Mutating a minibinder against a DUF3783 domain-containing protein

The target is a DUF3783 domain-containing protein from Candidatus Egerieicola.

Target sequence: MKARIVRQKRALLWGVDPAGEPAVSTIGICDRLGIVCRLPGKEGWTERVETLLDTPDTQGCPWEQPPLLLLSGLTDAELDDLLAQLRGAKAVWPYKAVVTPYNRSWSLEKLYRELEQEHRAVTGGGNEE

Starting binder: NIYAALVRYYRRAVRRNRDDREGLRRALEELKALLKVIREALQKRKAYFNLYDEGLDIYNRGMRRLQ

Backbone model:
């Protein structure tokens, strides 16, 4: 039975209106690529990333801060394909990350704040070896 | 940030070599190696995801030009 081979490819879409952009375009692309989307509501902020990825939720949590796209279960080729399609659709995600063994047990808040700090270090012009 | 500087360098290198197939091929091979390094860093952190996306766009557009 072919269904037992399907990988658990997931995308968590945080900080967006599920009926607006970039969410609508991203969901459409993910659907075509076999990536299941999660759009947690406000209470997802303090939940563990791995829990959010496994919990069906389409409420969404639009907010004024940069939105986050979090990706899990993609191969390198699948990641490259997704990024190319998002760019082609002009679906802009200021923060993007992959779920790893290192960060999967973090709360969404912790992961987001780490990305904020790393983003400032990259865009703030600091030179680090 | 060293990775940001290298992505900017390769953006310029690809532009400078757009009519020089060997120079373009060499620049793209080097950029591909950089992207592999950034991808491996993604396994631990994510600050480089937008740099990876930008570099991938440069690479894909350059490869189309070689065809």
């Amino acid at each position: 039975m072919k269904a037992r081979i399907v990988r658990q490819k997931r995308a968590l879409l945080w900080g967006v209106d599920p009926a607006g952009e970039p969410a609508v375009s991203t969901i459409g692309i993910c659907d075509r690529l076999g990536i299941v989307c999660r759009l947690p509501g406000k209470e997802g902020w303090t939940e563990r990333v791995e829990t959010l990825l496994d919990t069906p939720d389409t409420q969404g949590c639009p907010w004024e801060q940069p939105p986050l796209l979090l990706l899990s279960g993609l191969t390198d080729a699948e990641l490259d394909d997704l990024l190319a399609q998002l760019r082609g659709a002009k679906a802009v995600w200021p923060y993007k990350a992959v779920v790893t063994p290192y960060n999967r047990s973090w709360s969404l808040e912790k992961l987001y704040r780490e990305l904020e700090q790393e983003h400032r270090a990259v865009t703030g012009g600091g030179n680090e070896e | 940030n060293i990775y940001a500087a290298l992505v900017r360098y390769y953006r310029r290198a690809v532009r400078r070599n757009r009519d020089d197939r060997e120079g373009l091929r060499r620049a793209l091979e080097e950029l591909k190696a950089l992207l592999k390094v950034i991808r491996e860093a993604l396994q631990k952190r994510k600050a480089y995801f937008n740099l990876y996306d930008e570099g991938l766009d440069i690479y894909n557009r350059g490869m189309r030009r070689l065809q």

No binder here was made or tested; all structures and outcomes are computed.

Q: In the model, does K46→G tighten or loosen the complex?

A: It tightens the modelled complex greatly and becomes the running best. The starting binder has no reliable docked position, while this candidate settles with its loop residue G46 grazing the target's A97, V98, T100, N103 and L115. Glycine has no side chain and bends easily, so it may let the loop fit where lysine cannot.

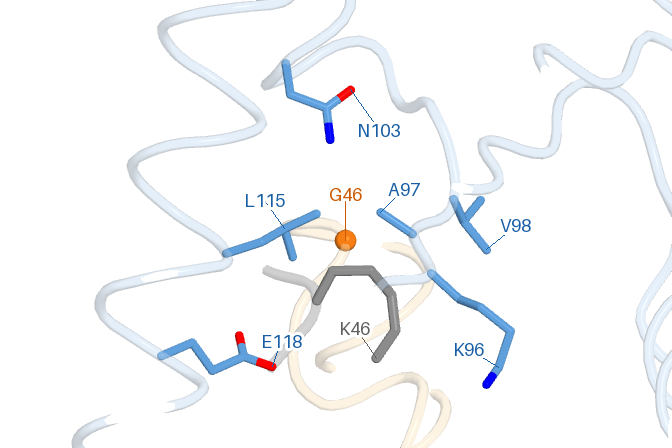
K46→G near target A97, V98, N103 and L115, with the old side chain in gray, the new residue in orange and target residues in blue. Here and below, any dashes link polar atoms that lie close in one sampled model; a bond that most other predictions lack is treated as absent in the text.

Q: In which direction does Y52→R push predicted binding?

A: Sharply downward. In the binder's third helix, Y52 hydrogen-bonds to target D80 and packs against both D80 and L83. Arginine could in principle pair with that aspartate, yet the model finds no convincing complex. The site seems to need tyrosine's flat ring and hydroxyl more than a complementary charge.

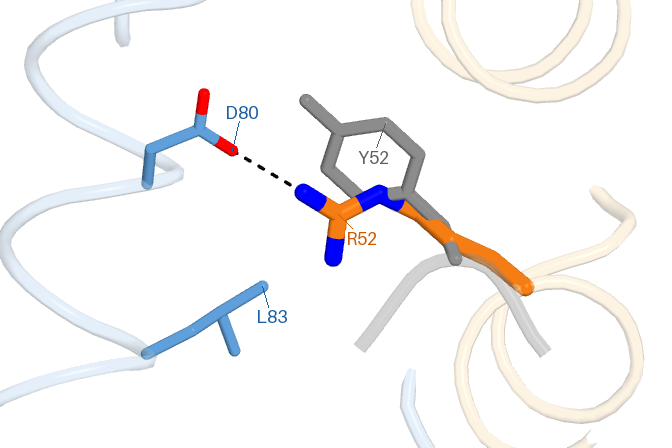
Y52→R beside target D80 and L83.

Q: Would L42→F make a stronger or a weaker binder?

A: Much stronger, the model suggests, and it becomes the running best. In the binder's second helix, leucine rests on target V98 alone, while phenylalanine also reaches L79, probably covering more of this hydrophobic patch. Binder A47 gains packing and a backbone hydrogen bond with target E118. The improvement comes despite lost polar links from binder R39, Q43 and K44 to target D80, D76 and T100, respectively.

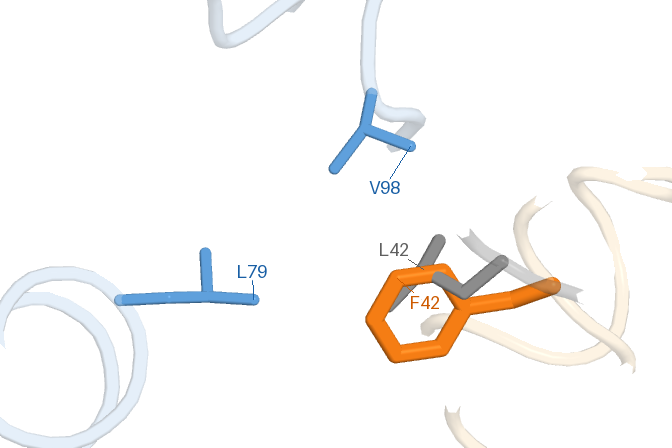
L42→F beside target L79 and V98.

Q: How does predicted affinity change with A47→G?

A: It falls steeply. The binder's loop residue A47 packs against target E118, H119 and V122, and its backbone bonds to E118. Glycine only brushes L115 and E118. New hydrogen bonds from binder Q43 to target D76 and binder Y48 to target E118 do not compensate. Alanine's methyl group may both fill space and restrain a loop that already has glycine at 46.

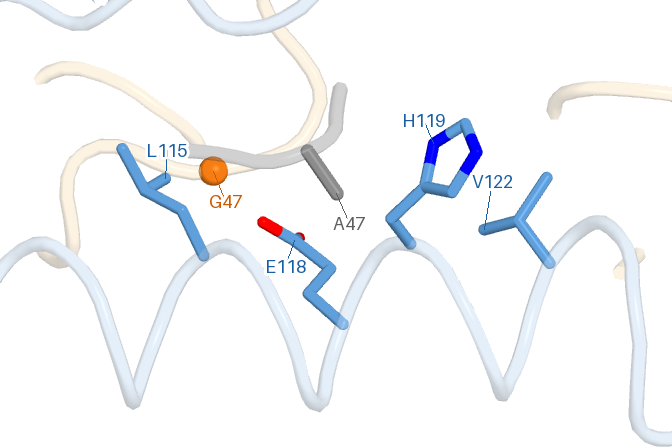
A47→G with target L115, E118, H119 and V122.

Q: What's the likely effect of F42→W?

A: A large predicted loss. Tryptophan packs on the same target residues as phenylalanine, L79 and V98. Elsewhere, binder A47 loses its hold on target E118, while binder R39, Y48 and N50 gain contacts. These changes do not clearly explain the drop, though the larger ring may shift how the binder sits.

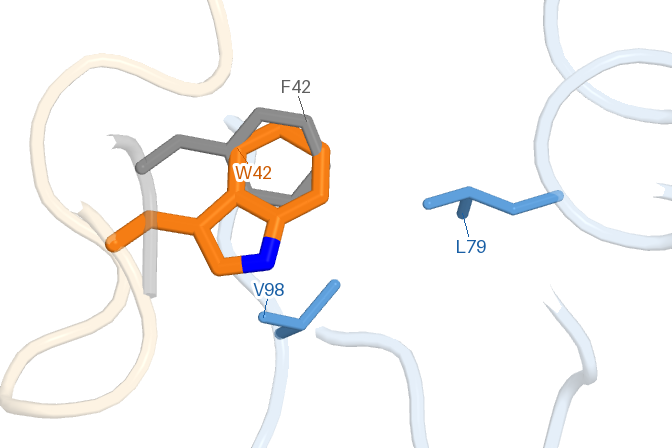
F42→W against target L79 and V98.

Q: If D53→Y were made, would predicted binding suffer or improve?

A: It would suffer badly, leaving no dependable binding position. D53, in the binder's third helix, forms salt bridges with target R87 and K96, packs on L83 and K96, and bonds to R87 through its backbone. A small acid suits a spot between two positive side chains; tyrosine removes the charge and adds bulk.

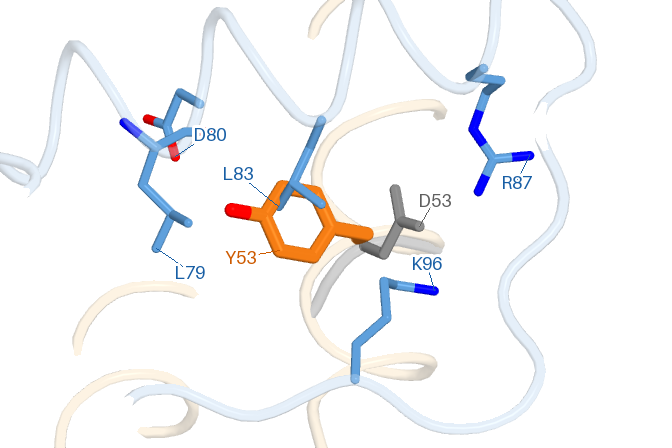
D53→Y laid onto the earlier design's pose, with target L83, R87 and K96.

Q: Do F49→W and L56→I together tighten or loosen the modelled complex?

A: They loosen it so much that the binder's placement becomes uncertain. Both sit in its third helix. F49 nestles among target L71, L79, L83, K96, A97 and V98, while L56 lies against D80 and L83. Tryptophan may overfill the pocket, and isoleucine branches closer to the backbone than leucine, but their effects cannot be separated here.

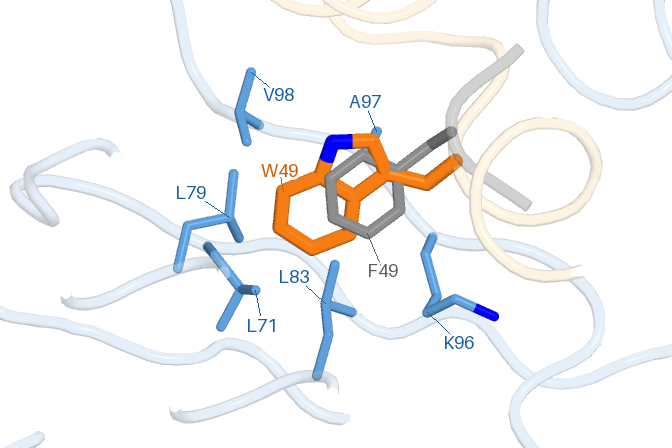
F49→W among target L71, L79, L83, K96, A97 and V98.

Q: Which way does L56→V move predicted binding?

A: Far downward, with no trustworthy complex. Valine is still hydrophobic, but it may be too short to reproduce leucine's packing on target D80 and L83. Like isoleucine, it also branches next to the backbone, which helices tend to disfavor.

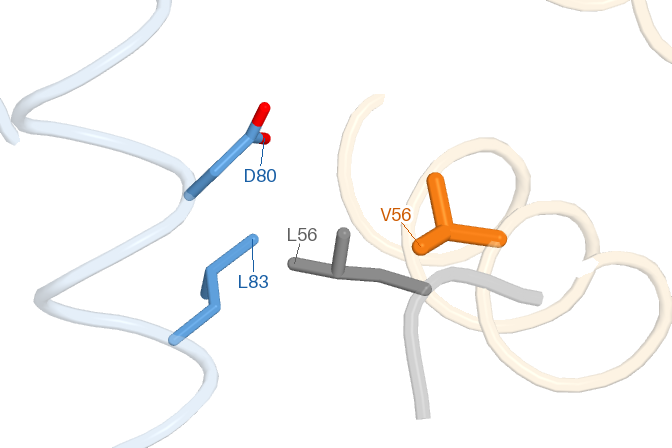
L56→V beside target D80 and L83.

Q: Would E54→F with D57→S make a stronger or a weaker candidate?

A: Much weaker in the model, which cannot place it with confidence. In the binder's third helix, E54 only skims target R87, whereas D57 packs against it and forms a salt bridge. Serine cannot replace that charge pairing, but two acids disappear at once, so either mutation could be responsible.

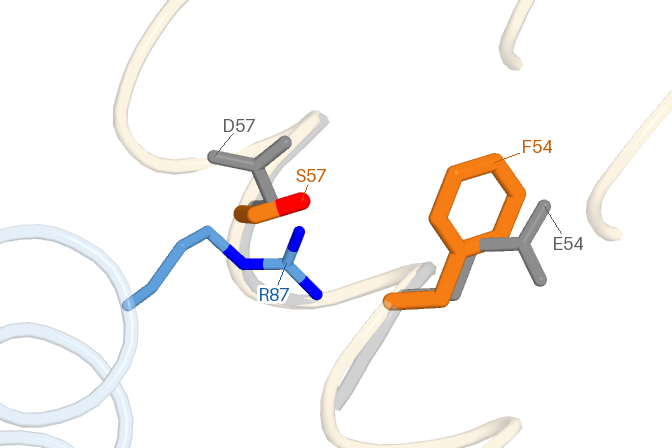
E54→F and D57→S laid onto the earlier design's pose, near target R87.

Q: What happens to predicted affinity with F42→A?

A: It drops a long way. Binder F42 covers target L79 and V98, while alanine hardly reaches V98. With leucine and tryptophan also ranking below phenylalanine, this patch appears to favor a particular size and shape of hydrophobic side chain.

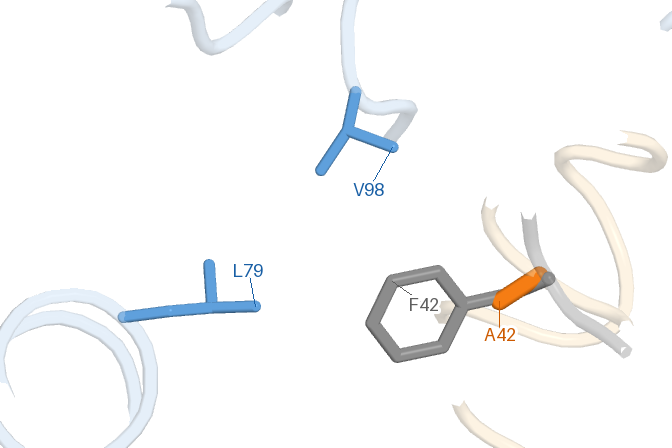
F42→A with target L79 and V98.

Q: What's the likely effect of R39→H with N50→D?

A: A large predicted loss, with no settled docking. R39, in the binder's second helix, packs and forms a salt bridge with target D76. N50, in the third, hydrogen-bonds to target K96 and the P94 backbone, and packs on H119. Histidine is shorter than arginine and mostly uncharged, while aspartate lacks asparagine's hydrogen-bond donor. Either change could matter.

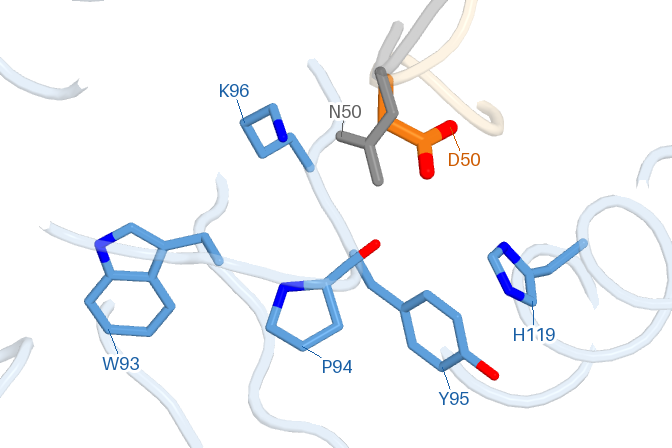
N50→D with target P94, Y95, K96 and H119.

Q: If N50→E were made, would predicted binding suffer or improve?

A: It would suffer. Glutamate hydrogen-bonds to target H119 but gives up asparagine's bonds to P94 and K96. Binder A47 also loses target E118, although binder R39, Q43 and Y48 gain polar contacts. Like aspartate, glutamate's side chain cannot donate a hydrogen bond to a backbone carbonyl, which may be why the amide fits better.

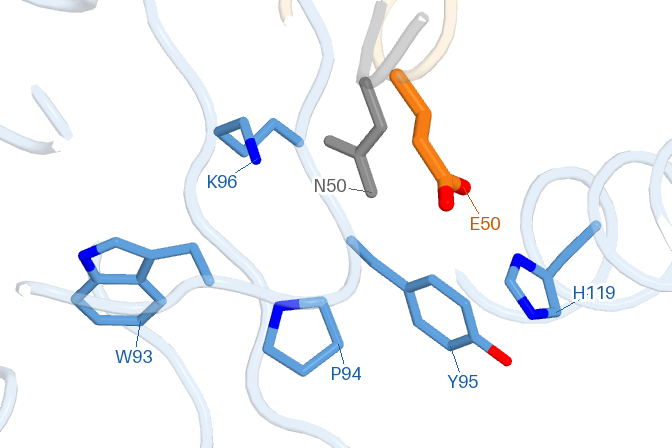
N50→E with target P94, Y95, K96 and H119.

Q: Does E54→I tighten or loosen the modelled complex?

A: It loosens it greatly, leaving no credible arrangement. Binder E54 makes only glancing contact with target R87, so contacts do not explain this. Its negative charge or helix-forming tendency may matter. The result also means the earlier loss with E54→F and D57→S cannot simply be blamed on D57.

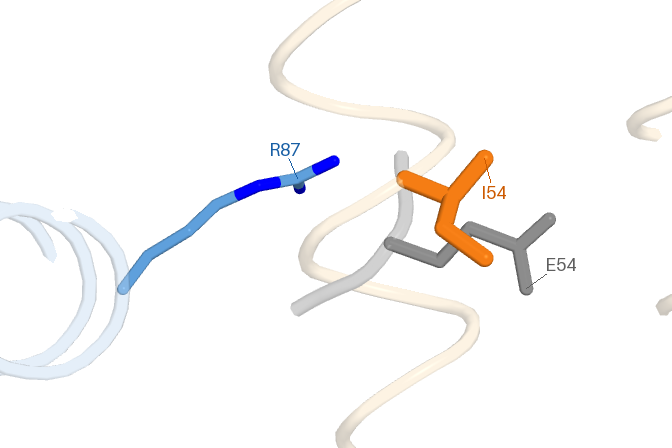
E54→I near target R87.

Q: In which direction do D53→E and D57→L push predicted binding?

A: Steeply downward, with no reliable placement. Binder D53 normally bridges target R87 and K96, and binder D57 also pairs with R87. Glutamate keeps the charge but lengthens the reach, while leucine cannot form a salt bridge. The pair probably disrupts this charged cluster, though neither mutation is tested alone.

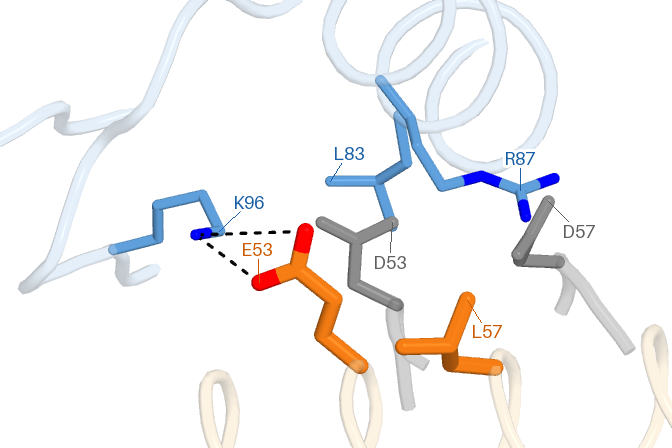
D53→E and D57→L with target L83, R87 and K96.

Q: Would K44→E with G55→A make a stronger or a weaker candidate?

A: Stronger, by prediction, and both mutations join the running best. In the binder's second helix, K44 scarcely meets target E118, whereas E44 bonds through its backbone to target T100. Position 55, in the third helix, has no steady target contact before or after, though alanine may stabilize that helix. Neither mutation can take sole credit.

Binder Q43 also gains a hydrogen bond to target D76, and binder R45 packs on target Y102. Binder Y48 takes over the backbone bond to target E118 as A47 lets go of that residue, and binder D53 loses its backbone bond to target R87.

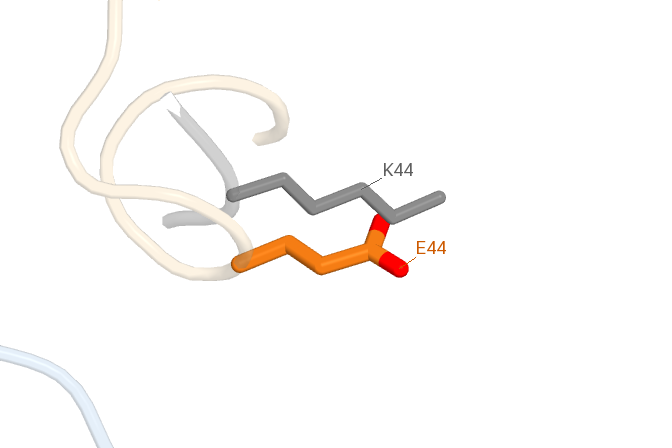
K44→E with the old binder laid onto the new pose and no target residue close enough to draw.

Q: How does predicted affinity respond to Y52→P?

A: It plunges, and the model no longer docks the binder convincingly. Proline can supply neither tyrosine's hydrogen bond to target D80 nor its broad packing on D80 and L83. It may also distort the binder's third helix.

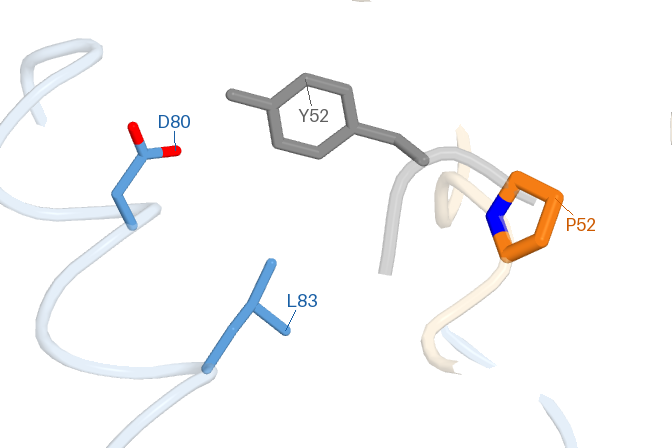
Y52→P laid onto the earlier design's pose, beside target D80 and L83.

Q: What's the likely effect of Q43→N?

A: A large predicted loss. In the binder's second helix, Q43 hydrogen-bonds to target D76. Asparagine has the same amide on a chain one carbon shorter, and merely grazes target V98 and T100, so reach seems to matter. Binder E44, R45 and Y48 also lose, respectively, the bond to target T100 and packing on Y102 and E118.

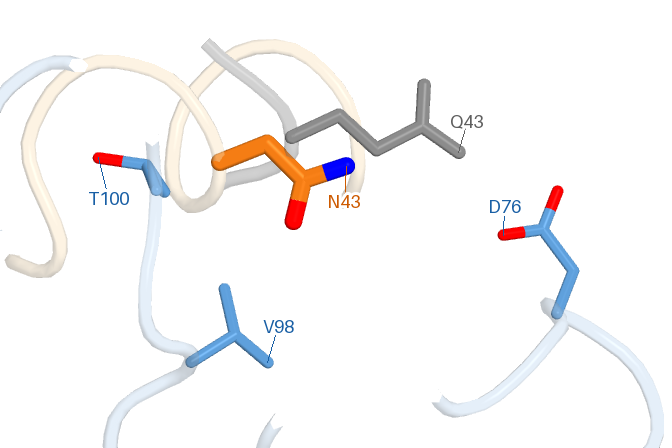
Q43→N with target D76, V98 and T100.

Q: If Y52→A were made, would predicted binding suffer or improve?

A: It would suffer heavily, again with no dependable complex. Alanine suits a helix, so this result points to the missing ring and hydroxyl that engage target D80 and L83. Arginine and proline lack them too.

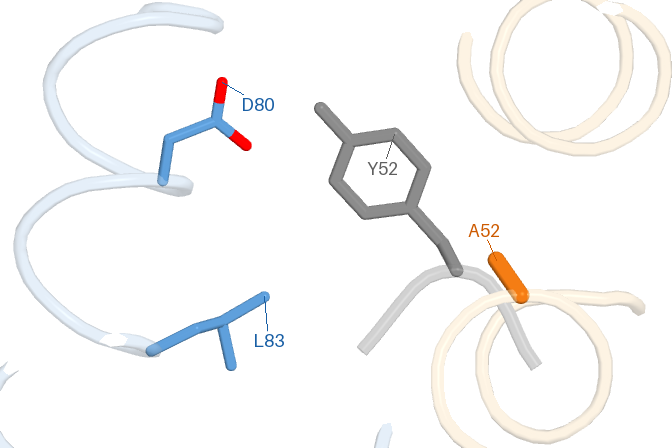
Y52→A beside target D80 and L83.

Q: Does N1→W tighten or loosen the modelled complex?

A: It loosens it considerably. At the binder's N-terminus, asparagine lightly touches target A121, V122, G125 and E128. Tryptophan packs on A121 and V122, but binder L51 loses its own packing on V122, and binder E44 its bond to target T100. The new ring may displace more useful contacts than it makes.

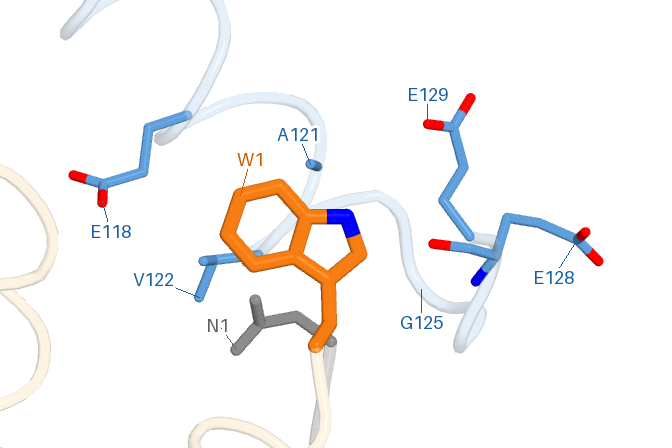
N1→W near target A121, V122, G125 and E128.

The best design overall carries L42→F, K44→E, K46→G and G55→A. It ranks far above the start and has a confidently predicted interface.

Final binder: NIYAALVRYYRRAVRRNRDDREGLRRALEELKALLKVIREAFQERGAYFNLYDEALDIYNRGMRRLQ

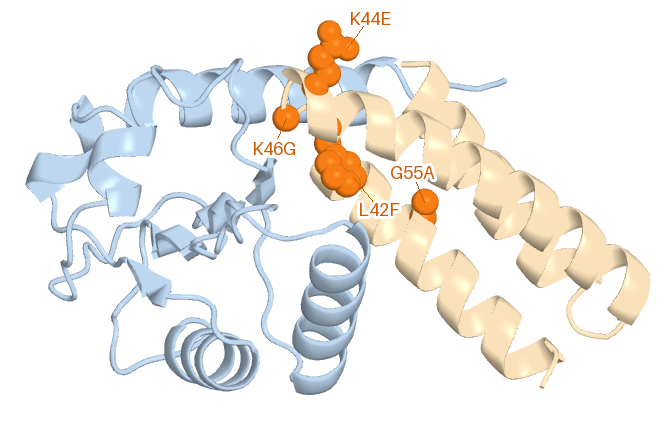
The final complex, with the target in pale blue, the binder in pale orange and side chains that differ from the start as orange spheres.

The predictions favor a closely fitted hydrophobic center: binder F42 over target L79 and V98, F49 in the neighboring pocket, and Y52 and L56 against target D80 and L83, with the tyrosine also bonding to D80. Binder A4, Y48 and L51 add packing on target V122.

Around that center, they favor polar side chains of matching charge and length. Binder D53 and D57 pair with target R87, and D53 with K96 as well. Binder R39 and Q43 meet target D76, while the amide of N50 suits the target's backbone at P94 and K96. In the loop, glycine is preferred at 46 and alanine at 47. E44 and A55 are supported only as a pair.

The models argue against tryptophan at binder positions 1 and 42, shorter side chains at 42, 43 and 56, an acid at 50, and replacing Y52 or the acids at 53, 54 and 57. The evidence for keeping R39, F49 and D57 rests on their contacts and on paired mutations, so it is less direct.